Q: The target is a bacterial rubrerythrin diiron-binding domain-containing protein.

Target sequence: MELSTFQISKIELIADYEMAVMELYWVYSETFPEHRTFWIDMADDERKNTEWIRSTIEQIKCDKIDYNRDRFNIEAIRTSMNFIKTQIKEALEHKVSIITALANAAGIEDSMAKKKFYEIIKDDNPEAKALYQKFLAENQRHRDRLIQYRSKIK

Starting minibinder: MSKRDRELAAAFEDARRALNGDSPARRKPFKAFLRLLRKYMKETYEFYDDYFDDDDDFFDFLDR

In silico complex, binder last:
Amino acid sequence: MELSTFQISKIELIADYEMAVMELYWVYSETFPEHRTFWIDMADDERKNTEWIRSTIEQIKCDKIDYNRDRFNIEAIRTSMNFIKTQIKEALEHKVSIITALANAAGIEDSMAKKKFYEIIKDDNPEAKALYQKFLAENQRHRDRLIQYRSKIK
Amino acid sequence: MSKRDRELAAAFEDARRALNGDSPARRKPFKAFLRLLRKYMKETYEFYDDYFDDDDDFFDFLDR
Repeated sequence: MELSTFQISKIELIADYEMAVMELYWVYSETFPEHRTFWIDMADDERKNTEWIRSTIEQIKCDKIDYNRDRFNIEAIRTSMNFIKTQIKEALEHKVSIITALANAAGIEDSMAKKKFYEIIKDDNPEAKALYQKFLAENQRHRDRLIQYRSKIK
Repeated sequence: MSKRDRELAAAFEDARRALNGDSPARRKPFKAFLRLLRKYMKETYEFYDDYFDDDDDFFDFLDR
């Protein structure tokens, strides 16, 4: 199954989104110094996710992993990207509390944009299904980490 | 692993090693990672628009 140049450019937006999330978490590490290590760890996870996403895209380009193009939604990605850029600006202007930052991160982890990327990989390919399950587990780990950390803040 | 991924990983590790105790010495590697990340985002996301005219403006806000 061949991908058009246009379809490839749309899938690559998912990697750009993950880099934007990494930037947001890094900015949070600078604007919330009492929570710096937590946000740096979150950013490192997003950096590794970006590497994983790009590797997956390369396997799709090489026809080693099938994708489910019916589930791709570029508008959801663009909306999510605009939200991230706004939160970076708000954090740099010191308009964001740590509680709000944690809520933003939780919303990002539940974002349909991330779920849409994982759904691009076709269900009937065992290698693609294993990658999808790995991303689901990572998403659950991030949510648990956010909940646990939030409970430690008054 | 691409050249971009290797460079970002190396810059990240530099920043993490400098994290010790939130000293002023950590600022340089922290900014270096963020500059590299923003460089690659601007190169790969065709319509990237982040409310800042250039990196000097961005980092001025970051230092406030």

A: All structures and binding effects discussed here come from computation, not from experiment.

Q: What does p.Tyr48Glu + p.Phe61Tyr do?

A: The predicted effect is positive, and both changes carry forward. In a binder loop, Tyr48 hydrogen-bonds to target Glu23, whereas Glu48 finds no lasting partner. In the third helix, Tyr61 rests on target Leu92 and Glu93 as Phe61 does. Neither explains the gain, though binder Arg27 also picks up a salt bridge to target Glu30.

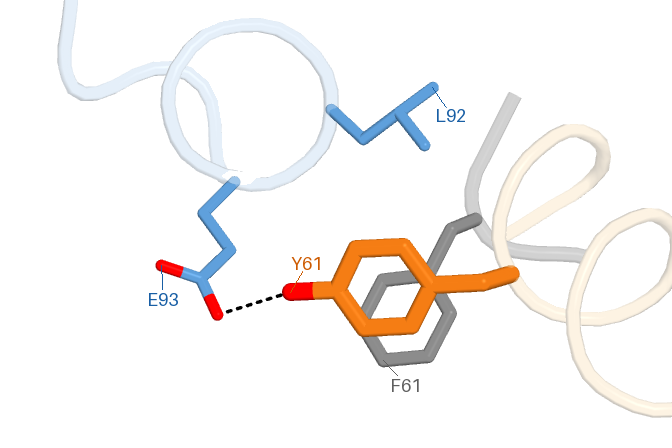
The p.Phe61Tyr change by target Leu92 and Glu93, with the old side chain gray, the new one orange and target residues blue. These views use one predicted model apiece and draw its polar contacts as dashes; the text follows the consensus of the predictions, so the two can differ.

Q: How does p.Phe30Leu + p.Leu37Trp compare with that design?

A: Predicted binding is far weaker, with no reliable pose. In the binder's second helix, Phe30 normally lies against target Trp26 and Glu30, and Leu37 against Met19, Met22 and Glu23. Leucine may cover too little of Trp26, or tryptophan may crowd the methionines.

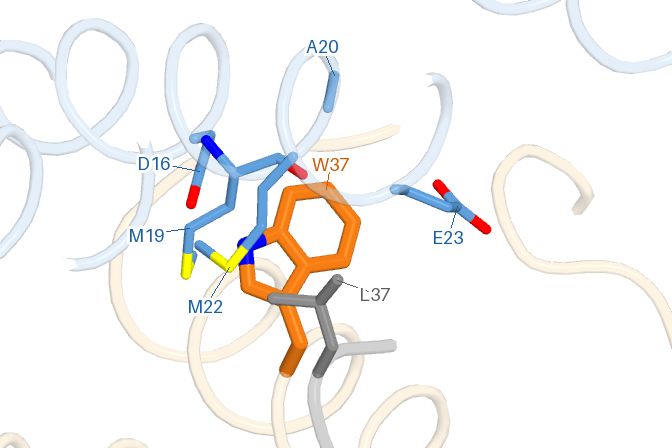
The p.Leu37Trp change, overlaid on the earlier pose, near target Met19, Met22 and Glu23.

Q: And p.Leu8Phe + p.Leu37Lys?

A: This candidate is expected to be a much weaker binder, and its placement is uncertain. Leu8, in the binder's first helix, only grazes target Met19 and Arg47. Lys37 would bring charge to the greasy methionine patch, a plausible cost, though the bulkier Phe8 could contribute.

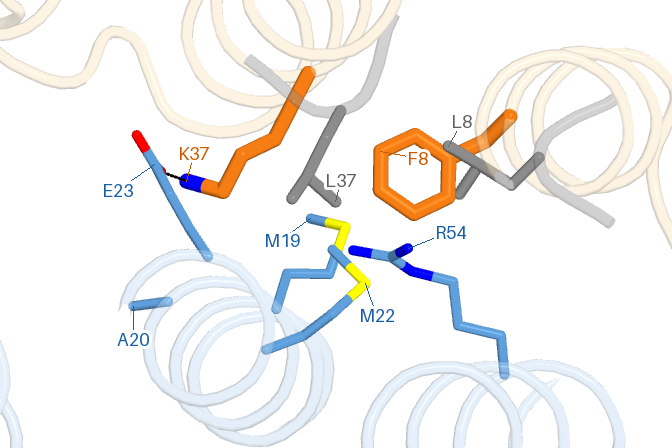
The p.Leu37Lys and p.Leu8Phe changes with target Met19, Met22, Glu23 and Arg54.

Q: What about p.Tyr51His + p.Arg64Asn?

A: Predicted binding is weaker. The binder's loop residue Tyr51 packs against target Met81 and Lys85 and hydrogen-bonds to their backbone; His51 instead meets Lys85, Thr86 and Lys89. At the binder's tail, Asn64 turns a marginal contact with target His94 into a backbone hydrogen bond. Binder Phe47 leaves target Leu13, Ile74 and Arg78, which may outweigh the gains.

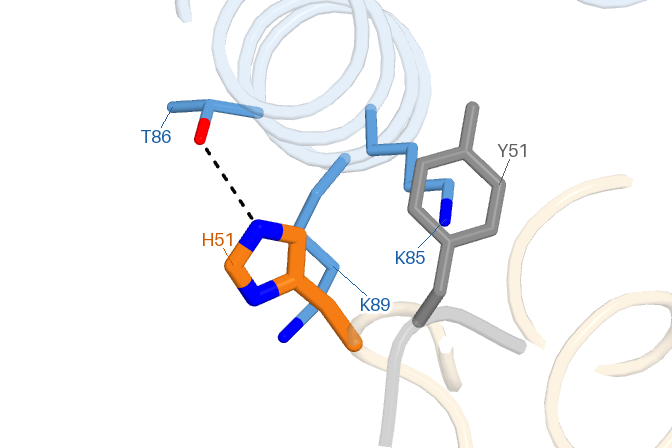
The p.Tyr51His change by target Lys85, Thr86 and Lys89, with the old binder overlaid on the new pose.

Q: What follows from p.Phe47Met + p.Asp53Phe?

A: The predicted effect is strongly negative. Flexible Met47 fails to hold the loop's contacts with target Leu13, Ile74 and Arg78, suggesting that a ring fits better. In the binder's third helix, Phe53 lies along target Lys85 and Lys89, where Asp53 hardly reaches Lys85, but the pair still loses.

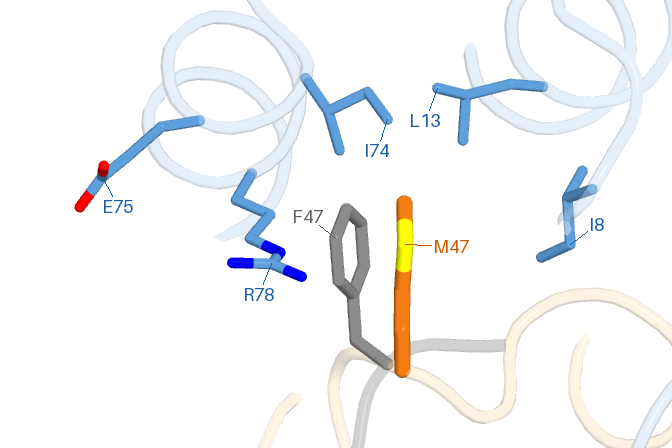
The p.Phe47Met change near target Leu13, Ile74 and Arg78.

Q: How does p.Phe30Val + p.Phe47Asp fare?

A: It is expected to be a weaker binder. The binder's smaller Val30 still touches target Trp26 but loses Glu30 and the backbone hydrogen bond to Trp26. Asp47 makes no stable contact. Losing either ring's packing could be responsible.

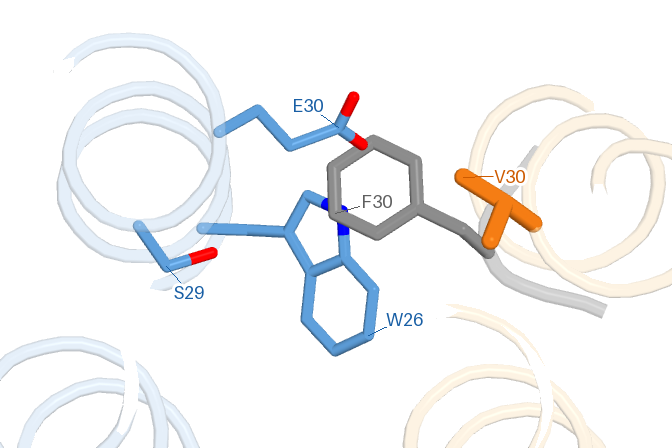
The p.Phe30Val change beside target Trp26, Ser29 and Glu30.

Q: And p.Phe33Asn + p.Tyr61Phe?

A: Predicted binding is much weaker, and the binder shifts. Its second-helix Phe33 covers target Met22 and Trp26, while polar Asn33 reaches only Trp26. Phe61 restores the starting residue and keeps its contacts with target Leu92 and Glu93, so Asn33 is the likelier cause.

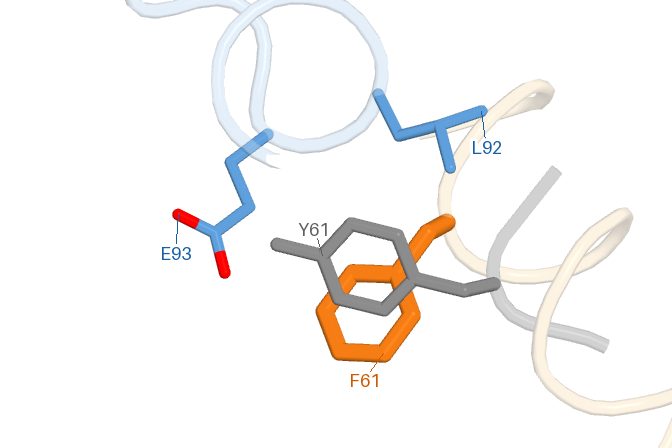
The p.Tyr61Phe change beside target Leu92 and Glu93.

Q: What happens with p.Asp5Arg + p.Leu37Met?

A: The predicted effect is sharply negative, leaving no dependable pose. The binder's first-helix Asp5 touches target Glu51 and forms a salt bridge with Arg54, which an arginine could repel. Met37 stays hydrophobic but may fit the target's methionines less well than branched leucine.

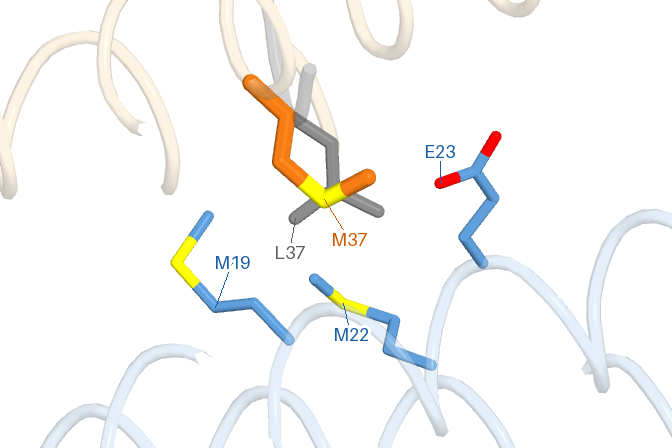
The p.Leu37Met change near target Met19, Met22 and Glu23.

Q: What about p.Arg38Asn + p.Tyr61Trp?

A: This is expected to be a far weaker binder, with its position unresolved. Short, neutral asparagine cannot reproduce the salt bridge from the binder's second-helix Arg38 to target Glu23. Trp61 may also be too large beside target Leu92 and Glu93.

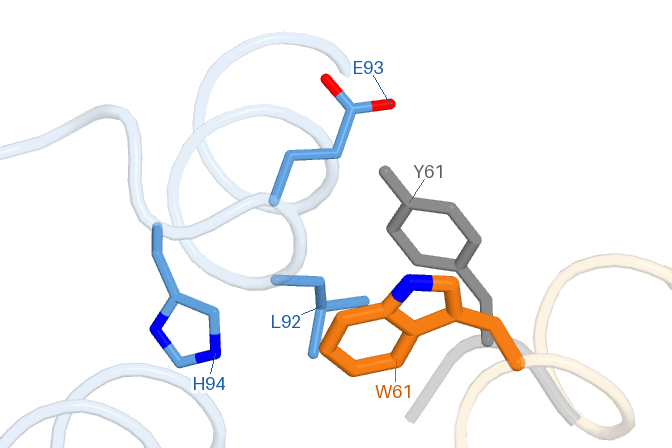
The p.Tyr61Trp change near target Leu92, Glu93 and His94.

Q: How does p.Phe47Asp + p.Tyr51Val turn out?

A: Predicted binding is far weaker. Binder Asp47 forms a salt bridge with target Arg78, but binder Asp49 loses its own, and the packing on target Leu13 and Ile74 disappears. Val51 abandons target Met81 and only brushes Lys85. A charge pair seems poor compensation for the loop's aromatic packing.

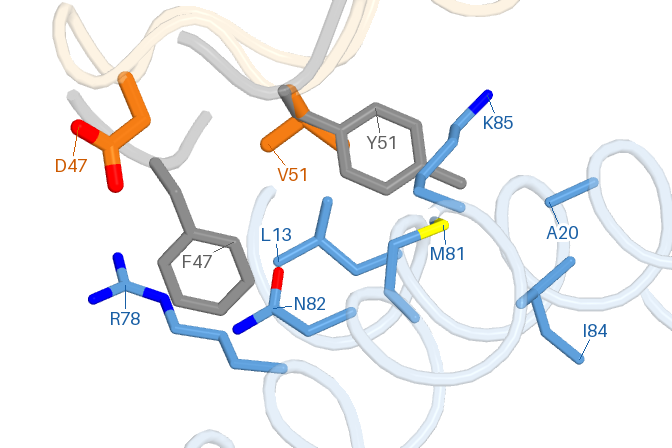
The p.Tyr51Val and p.Phe47Asp changes with target Leu13, Arg78, Met81 and Lys85.

Q: And p.Arg38Lys + p.Tyr40Phe?

A: The predicted effect is strongly negative, and no trustworthy pose emerges. Binder Lys38 keeps the charge but may lack arginine's reach and geometry toward target Glu23. Tyr40, on the same helix, scarcely meets target Met19. The contacts leave so large a drop unexplained.

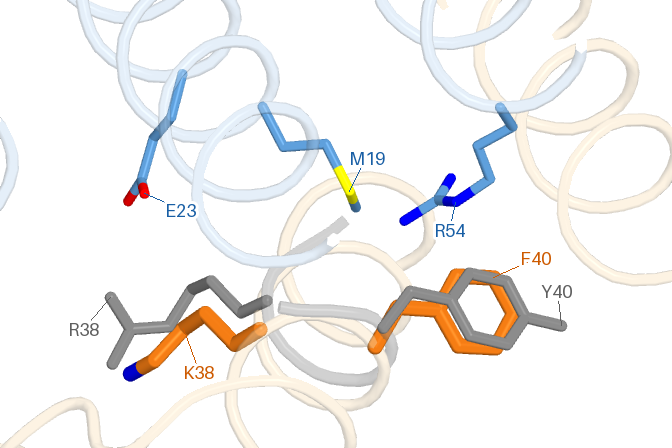
The p.Arg38Lys and p.Tyr40Phe changes with target Met19, Glu23 and Arg54.

Q: What does p.Phe12Asn + p.Arg27Glu do?

A: Predicted binding is much weaker, without a settled pose. The binder's first-helix Phe12 nestles among target Trp26, Ile40, Ala43, Asp44 and Arg47, a site that small, polar asparagine probably cannot fill. On the second helix, Glu27 would replace Arg27's salt bridge to target Glu30 with like charges.

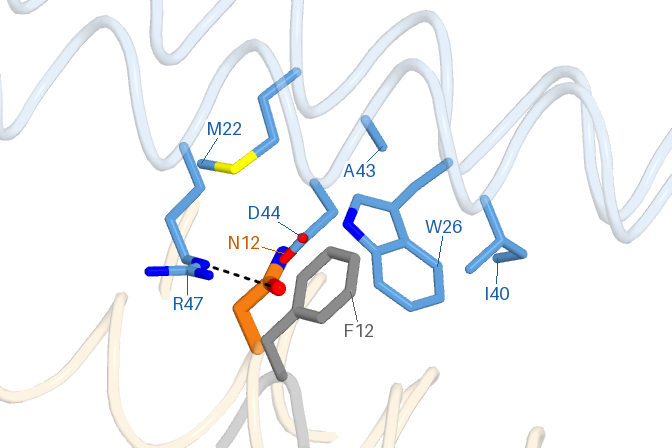
The p.Phe12Asn change near target Trp26, Ile40, Ala43, Asp44 and Arg47.

Q: What about p.Phe12Trp + p.Phe47Asp?

A: The candidate is expected to be a far weaker binder, and it adopts another pose. Binder Trp12 hydrogen-bonds to target Asp44 but loses Ile40, while Asp47 has no steady partner. The larger ring may fit poorly, although every candidate with Asp47 so far has lost ground.

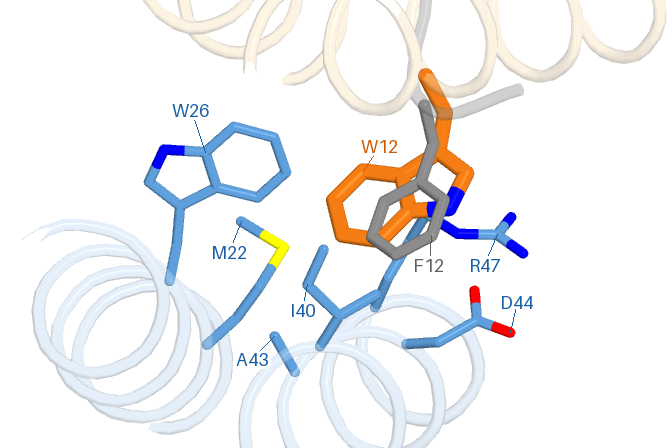
The p.Phe12Trp change near target Trp26, Ile40 and Asp44.

Q: And p.Met1His + p.Asp5Phe?

A: The predicted effect is negative. At the binder's N-terminus, His1 loses Met1's contact with target Glu51. Phe5 still touches Glu51 but cannot form the salt bridge with Arg54, which may account for some of the decline.

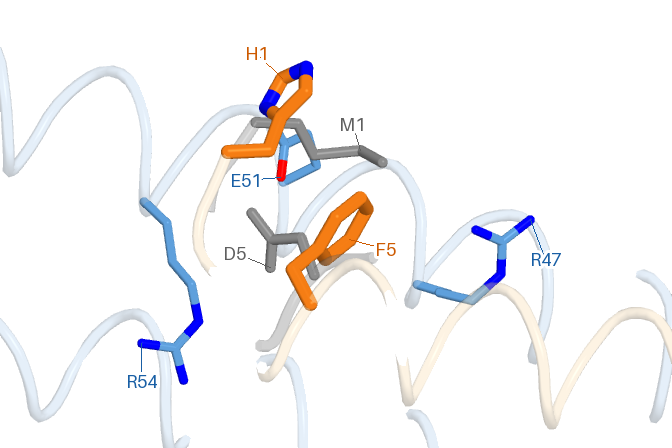
The p.Asp5Phe and p.Met1His changes near target Arg47, Glu51 and Arg54.

Q: How does p.Phe30Ser + p.Tyr51Pro do?

A: Predicted binding is far weaker, and the binder sits differently. Neither new residue keeps a lasting contact. Serine is probably too small to cover target Trp26, and proline may reshape the binder loop while giving up target Met81 and Lys85.

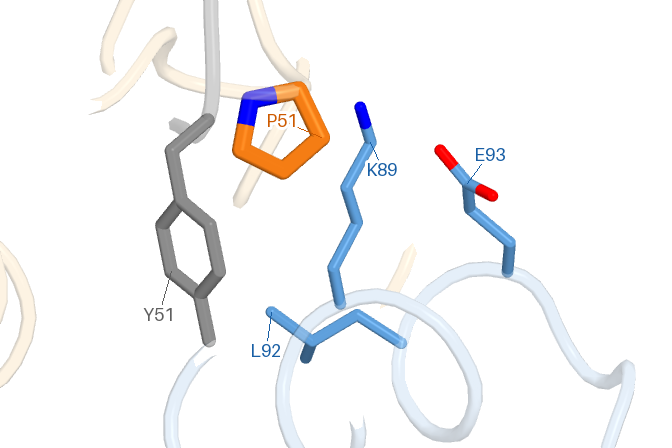
The p.Tyr51Pro change with target Lys89, Leu92 and Glu93, the old binder overlaid on the new pose.

Q: What comes of p.Leu19Met + p.Arg27Leu?

A: Predicted binding is stronger, making this the best design so far, and both changes stay. In the binder's first helix, Leu19 touches target Arg36 and Ile40, whereas the longer Met19 spans Arg36 and Glu30. Leu27 gives up the salt bridge and only skims Glu30. Binder Phe12 gains target Met22, and binder Arg16 gains target Ile40. Better packing may outweigh the lost charge pair, but neither change can be credited alone.

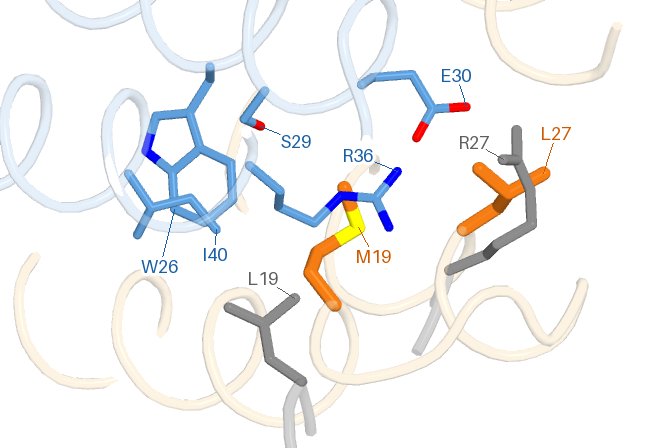
The p.Leu19Met and p.Arg27Leu changes near target Glu30, Arg36 and Ile40.

Q: From there, what does p.Phe12Ile + p.Asp53Trp do?

A: It is expected to be a much weaker binder, with no credible pose. Binder Ile12 is hydrophobic but lacks a flat ring to lay against target Trp26 and its neighbors. Trp53 removes the salt bridge that Asp53 now makes with target Lys85. Either loss could matter.

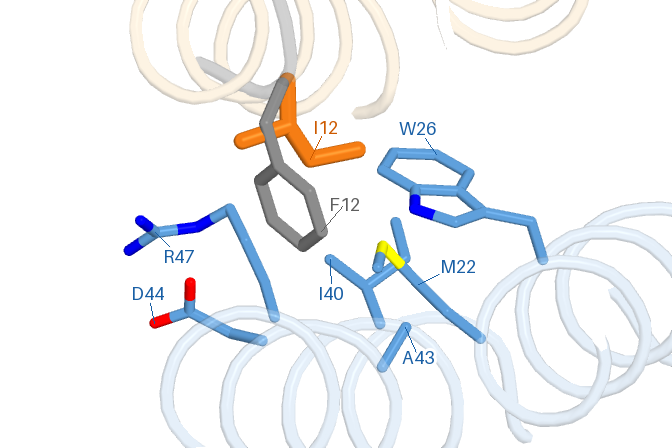
The p.Phe12Ile change, overlaid on the earlier pose, near target Met22, Trp26 and Ile40.

Q: And p.Arg16Ser + p.Phe58Ile?

A: Predicted binding is essentially unchanged, so neither change is kept. In the binder's first helix, Ser16 loses the salt bridges to target Asp41 and Asp44 and only grazes Trp26 and Ile40. In the third, Ile58 keeps target Ile88 and Leu92 but loses Glu23 and Val27. The contacts do not explain why this costs so little.

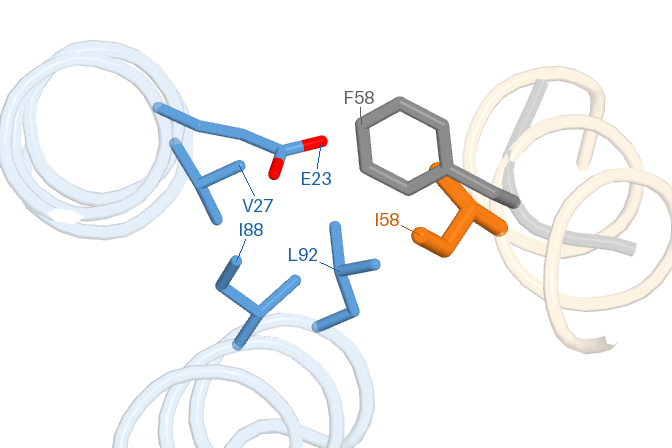
The p.Phe58Ile change near target Glu23, Val27, Ile88 and Leu92.

Q: Which design is best overall?

A: The one with p.Leu19Met + p.Arg27Leu + p.Tyr48Glu + p.Phe61Tyr, which is expected to be a stronger binder than the start and has a confidently modelled interface.

Final sequence: MSKRDRELAAAFEDARRAMNGDSPARLKPFKAFLRLLRKYMKETYEFEDDYFDDDDDFFDYLDR

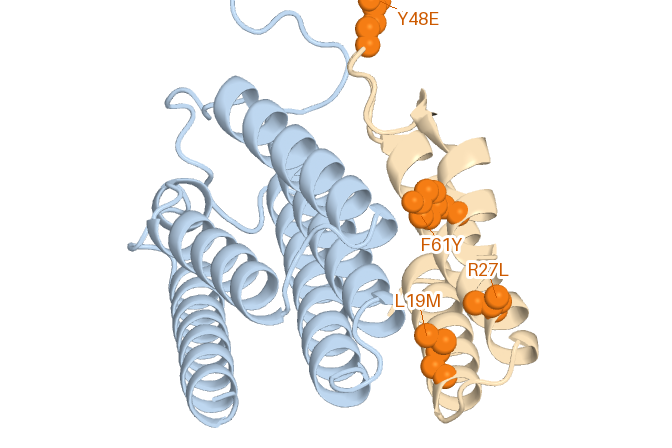
The final complex, with the target pale blue, the binder pale orange and side chains differing from the start as orange spheres.

Q: What does this target want from a binder?

A: Because the changes come in pairs, each preference is an inference. The predictions favor hydrophobic cover around target Trp26, Met22 and Met19, supplied by binder Phe12, Phe30, Phe33 and Leu37. They also favor aromatic loop residues: Phe47 against target Leu13, Ile74 and Arg78, and Tyr51 against Met81 and Lys85. Binder Met19 appears to suit target Glu30 and Arg36, and Tyr61 suits Leu92 and Glu93.

Among charged residues, the predictions support keeping binder Arg38 by target Glu23, Asp5 near Arg54 and Asp53 by Lys85, while the salt bridges of binder Arg16 and Arg27 look more dispensable. They disfavor shrinking the rings at binder positions 12, 30, 33, 47 and 51, putting polar or charged groups on the hydrophobic patches, and substituting tryptophan where a smaller side chain already fits.